Designing a minibinder against the ribonuclease VapC

The target, VapC from Comamonadaceae: MSVKYLLDTNTLIYAQKRQGQCLPRIAQHPSEGLVWSVVSLQELAFGMGKSAYPERMKAYLEALKHLYALLNFDGACAERAGQLRAQLALQGTPIGPYDLQIAATALVHGLTLVSRNTREFARVPGLLFEDWYE

The starting design, an 81-residue minibinder: MTPKEYVEEIYNSGNLKVVKEVMKDKELRKEVLEYLINSDDVDLSAQKKVLQIMAFMAEDDLAEEIYKLAEKVAEREEEQQ

The predicted pose of the binder on its target:
């Protein structure tokens, strides 16, 4: 049985820039085993809008859409994100808002999150995560 | 595999192992690109998709060349509509 993975924004950036092992690790998986989030699409689109050479990122985003399912941040994700935010606040261990939304998405869909930001995601109860950079 | 079979595999499955094989071999890459662009069997939308996936695995200089080709295909596609 294949475990499905959710790629976070920085993992996608590392793969685009050929940094670390992110692209080789991504290439080892069938397309059906990997997904990404509209939260990451929004962050990458912001970076593209600030770039002097946005054409490369535009083509990269199109390739990602061809290759991998793009998950919406729907009502279930939003409700889970709110619950998670409250839980982390009560623990005194808040995480960044985009990381929160991506973590909630992974939890709702039962996915393993791929991220280098392991210190923050270790704070999220029940979240499975791996770092594919190294 | 034939150039047609490579294009079909990339288009249908996005198999990055196959894409990497094509992108590493200059002669194979040339044959695949010639089929992709020149064959009557492959419409503009399919050409664009396969080119964008090929660029996903390409090194920086080659990726730029393929992105430019994909942009030209996209322009031709818009002209047909």
């Amino acid at each position: 049985m294949s475990v499905k993975y959710l790629l976070d924004t920085n993992t996608l950036i590392y793969a685009q820039k050929r940094q670390g092992q992110c692209l080789p690790r991504i290439a080892q998986h069938p397309s059906e085993g990997l997904v990404w989030s509209v939260v990451s699409l929004q962050e990458l689109a912001f970076g593209m809008g600030k770039s002097a050479y946005p054409e490369r990122m535009k083509a990269y985003l199109e390739a990602l859409k061809h290759l991998y399912a793009l998950l919406n941040f729907d009502g279930a994700c939003a409700e889970r994100a709110g619950q998670l935010r409250a839980q982390l606040a009560l623990q005194g261990t808040p995480i960044g808002p985009y990381d929160l939304q991506i973590a909630a998405t992974a939890l709702v869909h039962g996915l393993t999150l791929v991220s280098r930001n392991t210190r923050e995601f270790a704070r999220v109860p029940g979240l499975l995560f791996e770092d594919w950079y190294e | 595999m034939t150039p047609k079979e490579y294009v079909e595999e990339i288009y249908n499955s996005g198999n990055l192992k196959v894409v990497k094989e094509v992108m590493k071999d200059k002669e194979l890459r040339k044959e695949v690109l010639e089929y992709l662009i020149n064959s009557d069997d492959v419409d503009l939308s399919a050409q664009k998709k396969v080119l964008q996936i090929m660029a996903f695995m390409a090194e920086d200089d080659l990726a730029e060349e393929i992105y430019k080709l994909a942009e030209k295909v996209a322009e031709r596609e818009e002209e047909q509509q």

The site on the target is mostly helical. It combines the nonpolar Leu23, Ala27, Ala59, Ala63 and Leu67 with Tyr60 and the polar Ser31, Arg56, Glu62 and His66, while Arg18 lies in a loop. The starting binder meets it mainly through helix 4, along with parts of helices 2 and 5. All structures and changes in binding described here come from computation, not from measurement. Each step mutates the best design so far and is compared with it.

Evaluate Lys17 to Met, in binder helix 2: better binder, worse binder, or equivalent?

Result: Predicted to be a worse binder. Lys17 has no lasting contact with the target, whereas Met rests against the target's Ala27. Elsewhere, binder Tyr11 gains a hold on target His66 and binder Gln52 shifts its hydrogen bond from His66 to target Glu62. Binder Leu16 and Phe56 lose contact with target Leu67 and Ala63, respectively, which may outweigh the gains.

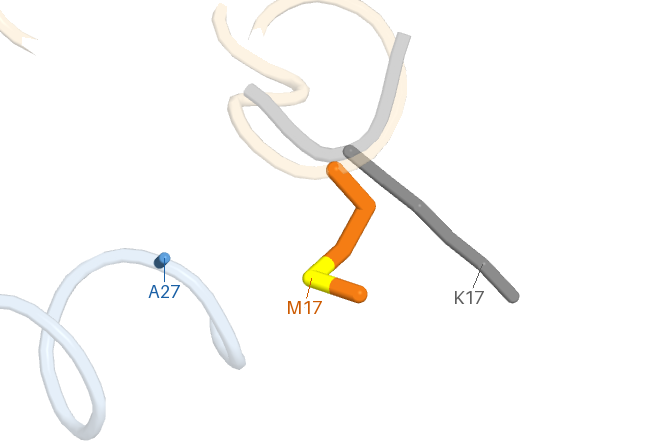
Lys17 to Met beside target Ala27, with the old side chain in gray, the new one in orange and the target in blue. Throughout, dashed lines are the polar contacts of just the one model drawn; the text follows the consensus of the predictions, so the two can differ.

Rank Leu16 to Ile in helix 2, together with Asp60 to Glu in helix 5, against the best design so far: which binds more strongly?

Result: The unmutated design, by a wide predicted margin. Leu16 lies against target Ala27 and Leu67, and Asp60 forms a salt bridge and a backbone hydrogen bond with target Arg56. The double mutant cannot be placed reliably on the target, and this step cannot divide the blame.

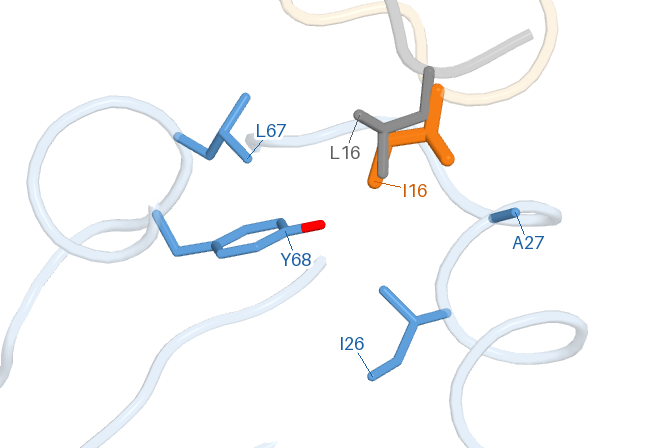
Leu16 to Ile, with target Ile26, Ala27, Leu67 and Tyr68.

Classify the effect of Gln52 to Asn, in helix 4, on affinity: enhancing, neutral, or detrimental?

Result: Predicted to be detrimental. Gln52 touches target Glu62 and hydrogen-bonds to target His66. Asn, one carbon shorter, touches only target Ala59, and binder Ile53 loses target Leu67. In this arrangement, the shorter amide seems unable to reach the polar partners.

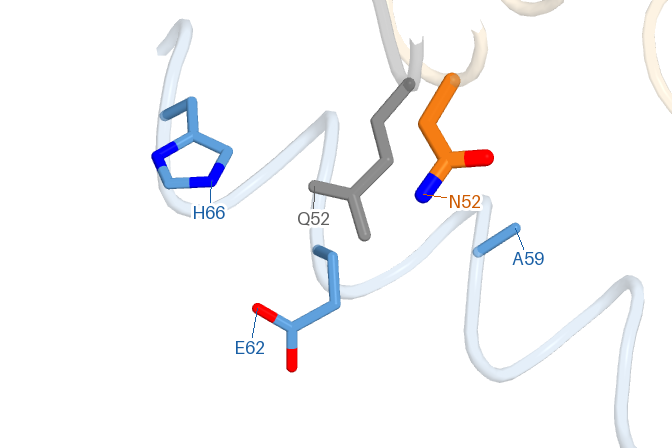
Gln52 to Asn, with target Ala59, Glu62 and His66.

Evaluate Gly14 to Phe, in the loop before helix 2: better, worse, or equivalent?

Result: A much worse binder in the prediction. Gly14 only grazes target Ser31 and Leu67, and with Phe no dependable binding position emerges. The ring may lack room, or the loop may need a backbone shape that glycine adopts most easily.

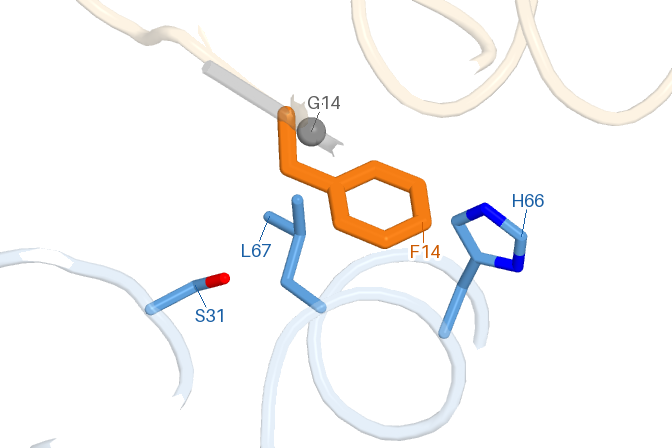
Gly14 to Phe, with target Ser31, His66 and Leu67.

Rank Gln52 to Met against the best design so far: which binds more strongly?

Result: The design with Gln is predicted to bind far more strongly. Met is similar in length but lacks the amide that hydrogen-bonds to target His66. Losing that polar group may matter, though the modelled complex is too uncertain to show the cause.

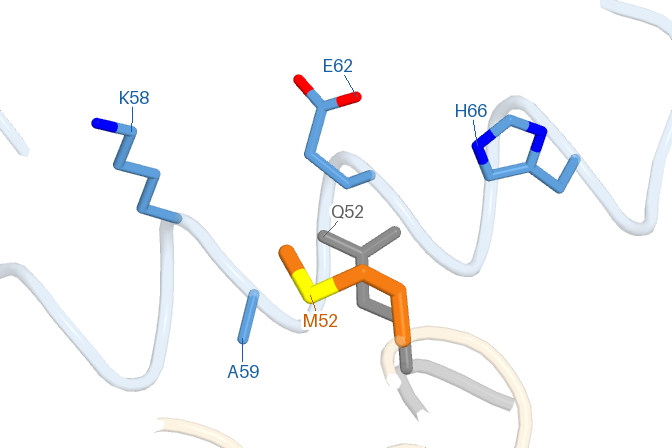
Gln52 to Met, with target Lys58, Ala59, Glu62 and His66.

Classify Leu16 to Trp: enhancing, neutral, or detrimental?

Result: Strongly detrimental, as modelled. The variant has no convincing fit to the target. The space Leu occupies by target Ala27 and Leu67 is probably too small for Trp's double ring.

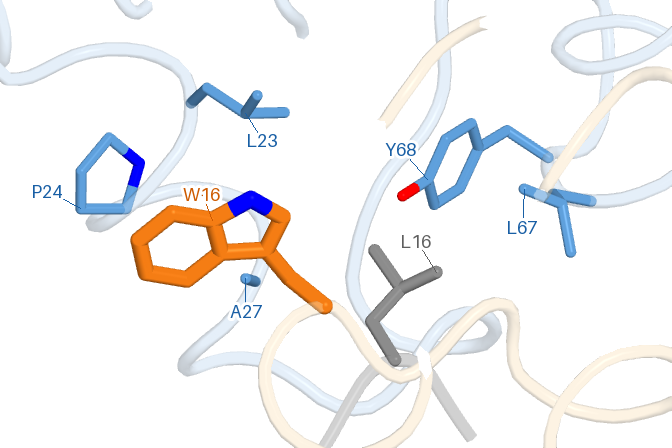
Leu16 to Trp, with target Leu23, Pro24, Ala27, Leu67 and Tyr68.

Evaluate Leu16 to Val: better, worse, or equivalent?

Result: Expected to bind much more weakly. Again the binder finds no reliable placement. Val is shorter than Leu and branches next to the backbone, so it may fail to span target Ala27 and Leu67, and it suits a helix less well.

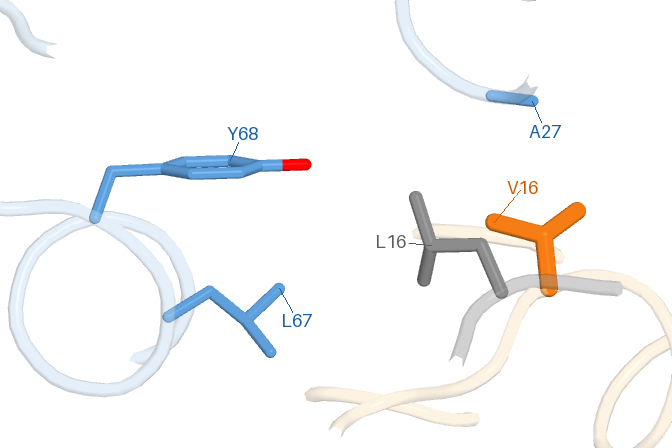
Leu16 to Val, with target Ala27, Leu67 and Tyr68.

Rank Lys49 to Thr, in helix 4, against the best design so far: which binds more strongly?

Result: The variant is predicted to be stronger and becomes the best design so far. Both side chains lean on target His66, but Thr is compact and uncharged. Binder Tyr11 now meets His66 too, adding a backbone hydrogen bond. Binder Gln52 leaves target Glu62 and His66 for Ala59, and binder Phe56 loses target Ala63. Thr may let the binder settle better around His66, but the Tyr11 contacts cannot be the whole explanation, since they also appear with Lys17 to Met.

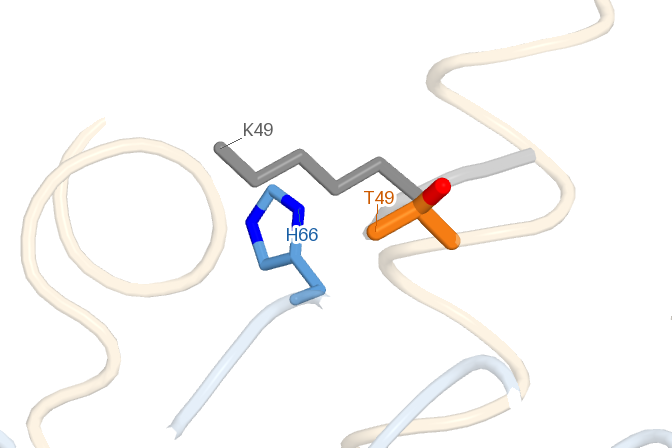
Lys49 to Thr, with target His66.

Classify Glu34 to Asp, in helix 3: enhancing, neutral, or detrimental?

Result: Predicted to be neutral, so Glu stays. Neither residue makes steady contact with the target, and the charge is conserved.

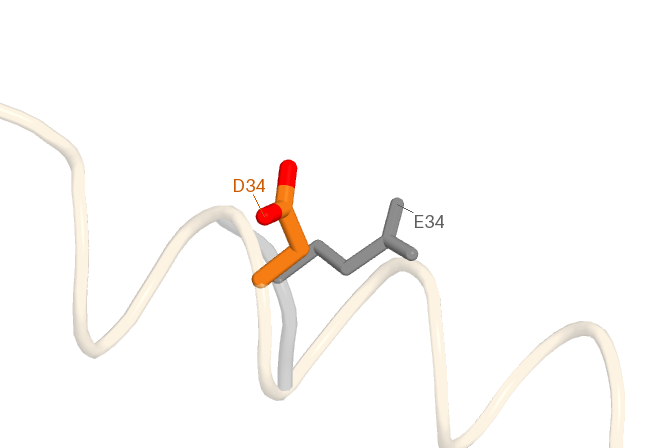
Glu34 to Asp, with no target residue near enough to draw.

Evaluate Thr49 to His together with Glu64 to Asp, in helices 4 and 5: better, worse, or equivalent?

Result: A much worse binder, by prediction. His49 only brushes target His66, where Thr sat firmly. Asp64 keeps the salt bridge to target Arg56 but loses the packing that the longer Glu supplied. Either loss, or both, could be responsible.

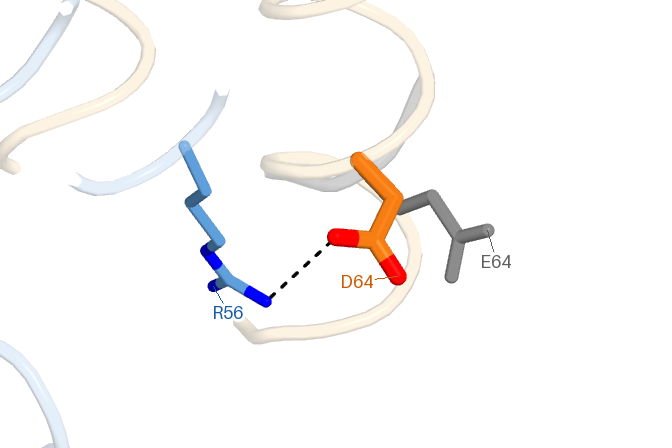
Glu64 to Asp, with target Arg56.

Rank Leu16 to Ile, on its own, against the best design so far: which binds more strongly?

Result: The design with Leu has the stronger predicted binding. Ile still reaches target Ala27 and Leu67, but its surroundings shift. The backbone hydrogen bond to target Ser31 passes from binder Ser13 to Gly14, and binder Met57 loses target Leu23. New contacts, from binder Phe56 to target Tyr68 and binder Asp60 to target Arg18, apparently do not compensate. Branching seems to matter even at equal size.

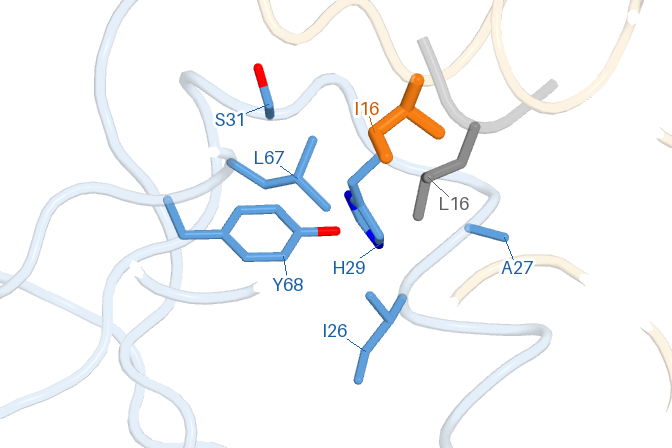
Leu16 to Ile, with target Ala27, Ser31, Leu67 and their neighbors.

Classify Leu16 to Lys: enhancing, neutral, or detrimental?

Result: Predicted to be strongly detrimental. Lys keeps target Ala27 and hydrogen-bonds to the backbone of target His29, but gives up target Leu67. Binder Met57 again loses target Leu23, while binder Asp60 gains a salt bridge to target Arg18. Polar contacts appear to be a poor exchange for nonpolar packing here.

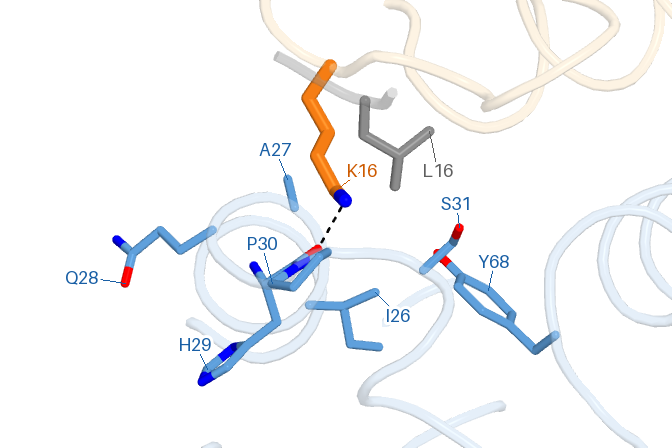
Leu16 to Lys, with target Ala27, His29 and nearby residues.

Evaluate Tyr67 to Trp, in helix 5: better, worse, or equivalent?

Result: Modelled as a worse binder. Tyr rests on target Ala59, whereas Trp lies against target Arg56 instead. The larger ring may fit less well over the small alanine.

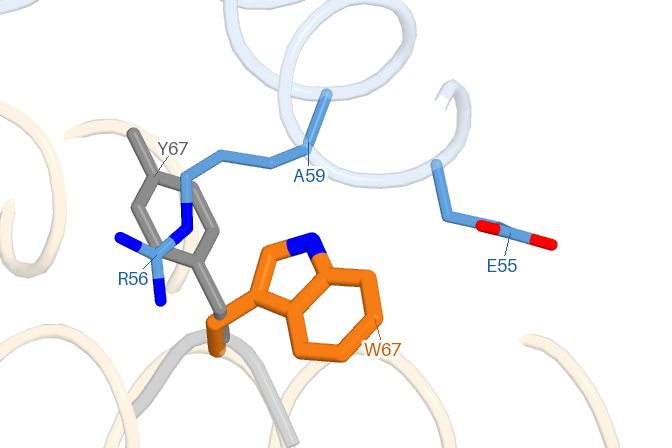
Tyr67 to Trp, with target Glu55, Arg56 and Ala59.

Rank Ala58 to Gln, in the loop after helix 4, against the best design so far: which binds more strongly?

Result: The design with Ala, and by far, in the prediction. Ala58 makes a backbone hydrogen bond with target Arg18. Gln has the same backbone groups, yet the complex loses any well-defined arrangement, perhaps because the longer side chain crowds this loop.

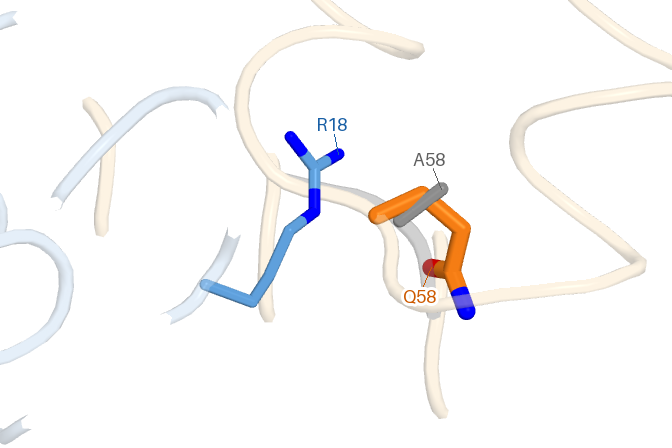
Ala58 to Gln, with target Arg18.

Classify Phe56 to Met, in helix 4: enhancing, neutral, or detrimental?

Result: Strongly enhancing in the prediction, and Met56 is carried forward. Met keeps the backbone hydrogen bond to target Arg18 and the packing against target Tyr60 and Leu67, while exchanging target Leu23 for Ala63. That exchange alone hardly explains so large a gain. A slim, flexible chain may follow this nonpolar pocket better than a rigid ring.

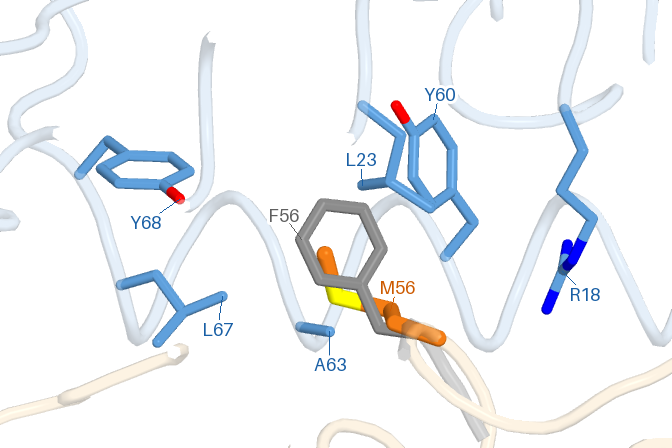
Phe56 to Met, with target Arg18, Leu23, Tyr60, Ala63 and Leu67.

Evaluate Glu71 to Leu, in helix 5: better, worse, or equivalent?

Result: Predicted to be equivalent, so Glu is kept. Leu removes a negative charge near the target's Glu55 but scarcely touches that residue. Any repulsion at this edge is probably weak.

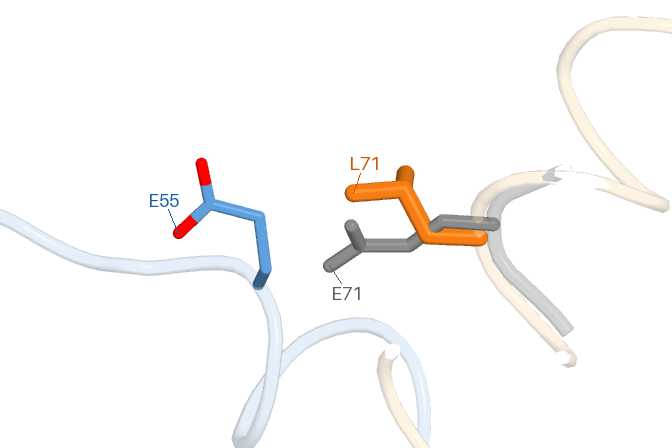
Glu71 to Leu, with target Glu55.

Rank Gln52 to Asn, now alongside Thr49 and Met56, against the best design so far: which binds more strongly?

Result: Neither; their predicted binding looks equivalent, and Gln stays. Both amides touch target Ala59 and hydrogen-bond to target Glu62. Binder Ile53 gains target Ala63, and binder Glu71 moves away from target Glu55. Gln no longer has a bond to target His66 to lose, which may be why shortening it now costs nothing apparent.

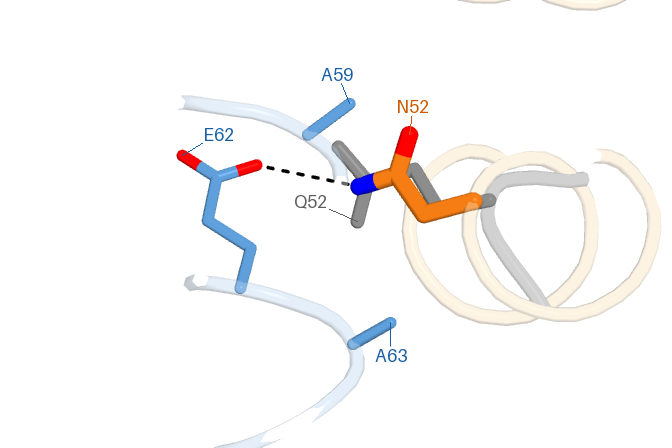
Gln52 to Asn, with target Ala59, Glu62 and Ala63.

Classify Met56 to Trp: enhancing, neutral, or detrimental?

Result: Predicted to be strongly detrimental. Trp keeps target Tyr60 and Leu67, reaches target Leu23 and hydrogen-bonds to the backbone of target Ala15. However, it loses target Ala63, and binder positions 55 and 56 both lose their backbone hydrogen bonds to target Arg18. The bulky ring probably pushes the end of the helix out of place.

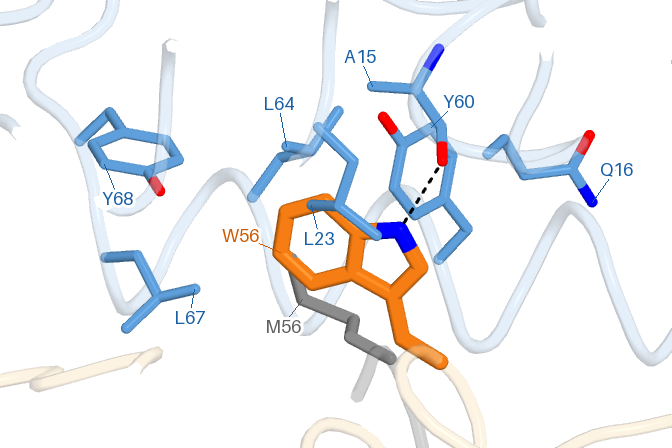
Met56 to Trp, with target Ala15, Leu23, Tyr60, Leu67 and their neighbors.

Evaluate Ser13 to Arg in helix 1, together with Gln52 to Tyr: better, worse, or equivalent?

Result: Predicted to be a better binder, and both mutations are kept. Arg13 retains the backbone hydrogen bond to target Ser31. Tyr52 gives up the hydrogen bond to target Glu62 and lies against both it and target Ala59. Binder Leu16 regains target Leu67, binder Ile53 gains target Ala63, and binder Glu71 draws away from target Glu55. Broader packing is a plausible cause, but neither mutation can be credited alone.

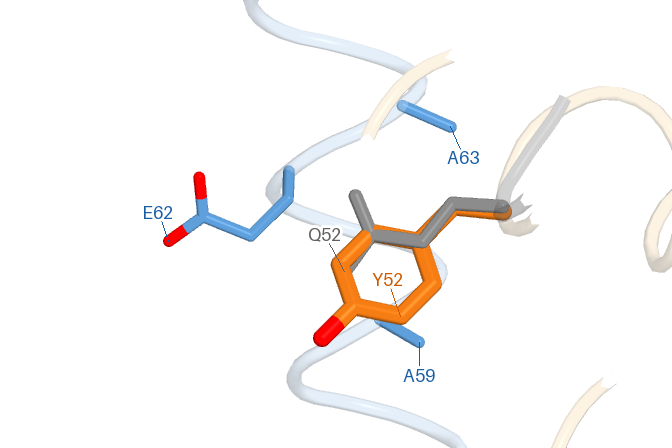
Gln52 to Tyr, with target Ala59, Glu62 and Ala63.

The best design overall carries Ser13 to Arg, Lys49 to Thr, Gln52 to Tyr and Phe56 to Met. It is predicted to bind far better than the starting design, with a confidently modelled interface.

Its sequence: MTPKEYVEEIYNRGNLKVVKEVMKDKELRKEVLEYLINSDDVDLSAQKTVLYIMAMMAEDDLAEEIYKLAEKVAEREEEQQ

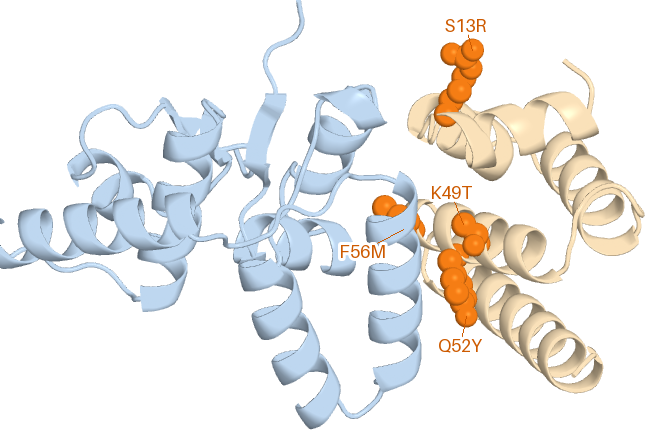
The final complex, with the target in pale blue, the binder in pale orange and the mutated side chains as orange spheres.

What does this target want from a binder? The predictions favor well-fitted nonpolar side chains over its Leu23, Ala27, Tyr60, Ala63 and Leu67, supplied by binder Leu16, Ile53, Met56 and Met57. Position 16 prefers Leu to every replacement tried, and position 56 prefers flexible Met to the aromatic Phe or Trp.

Around that core, the predictions favor compact Thr49, joined by Tyr11, at target His66, and Tyr67 over target Ala59. Binder Glu64 pairs with target Arg56, while backbone hydrogen bonds link binder residues 55, 56 and 58 to target Arg18 and residue 13 to target Ser31. Position 52 depends on its surroundings: Met fares badly in the starting design, Asn is tolerated only later, and Tyr is supported only in company with Arg13.

The models argue against bulk at the binder's loop residues Gly14 and Ala58, Trp at positions 16, 56 or 67, a positive charge at 16, and Met in place of Lys17. The mutations tried at 34 and 71, away from the core, offer no predicted gain.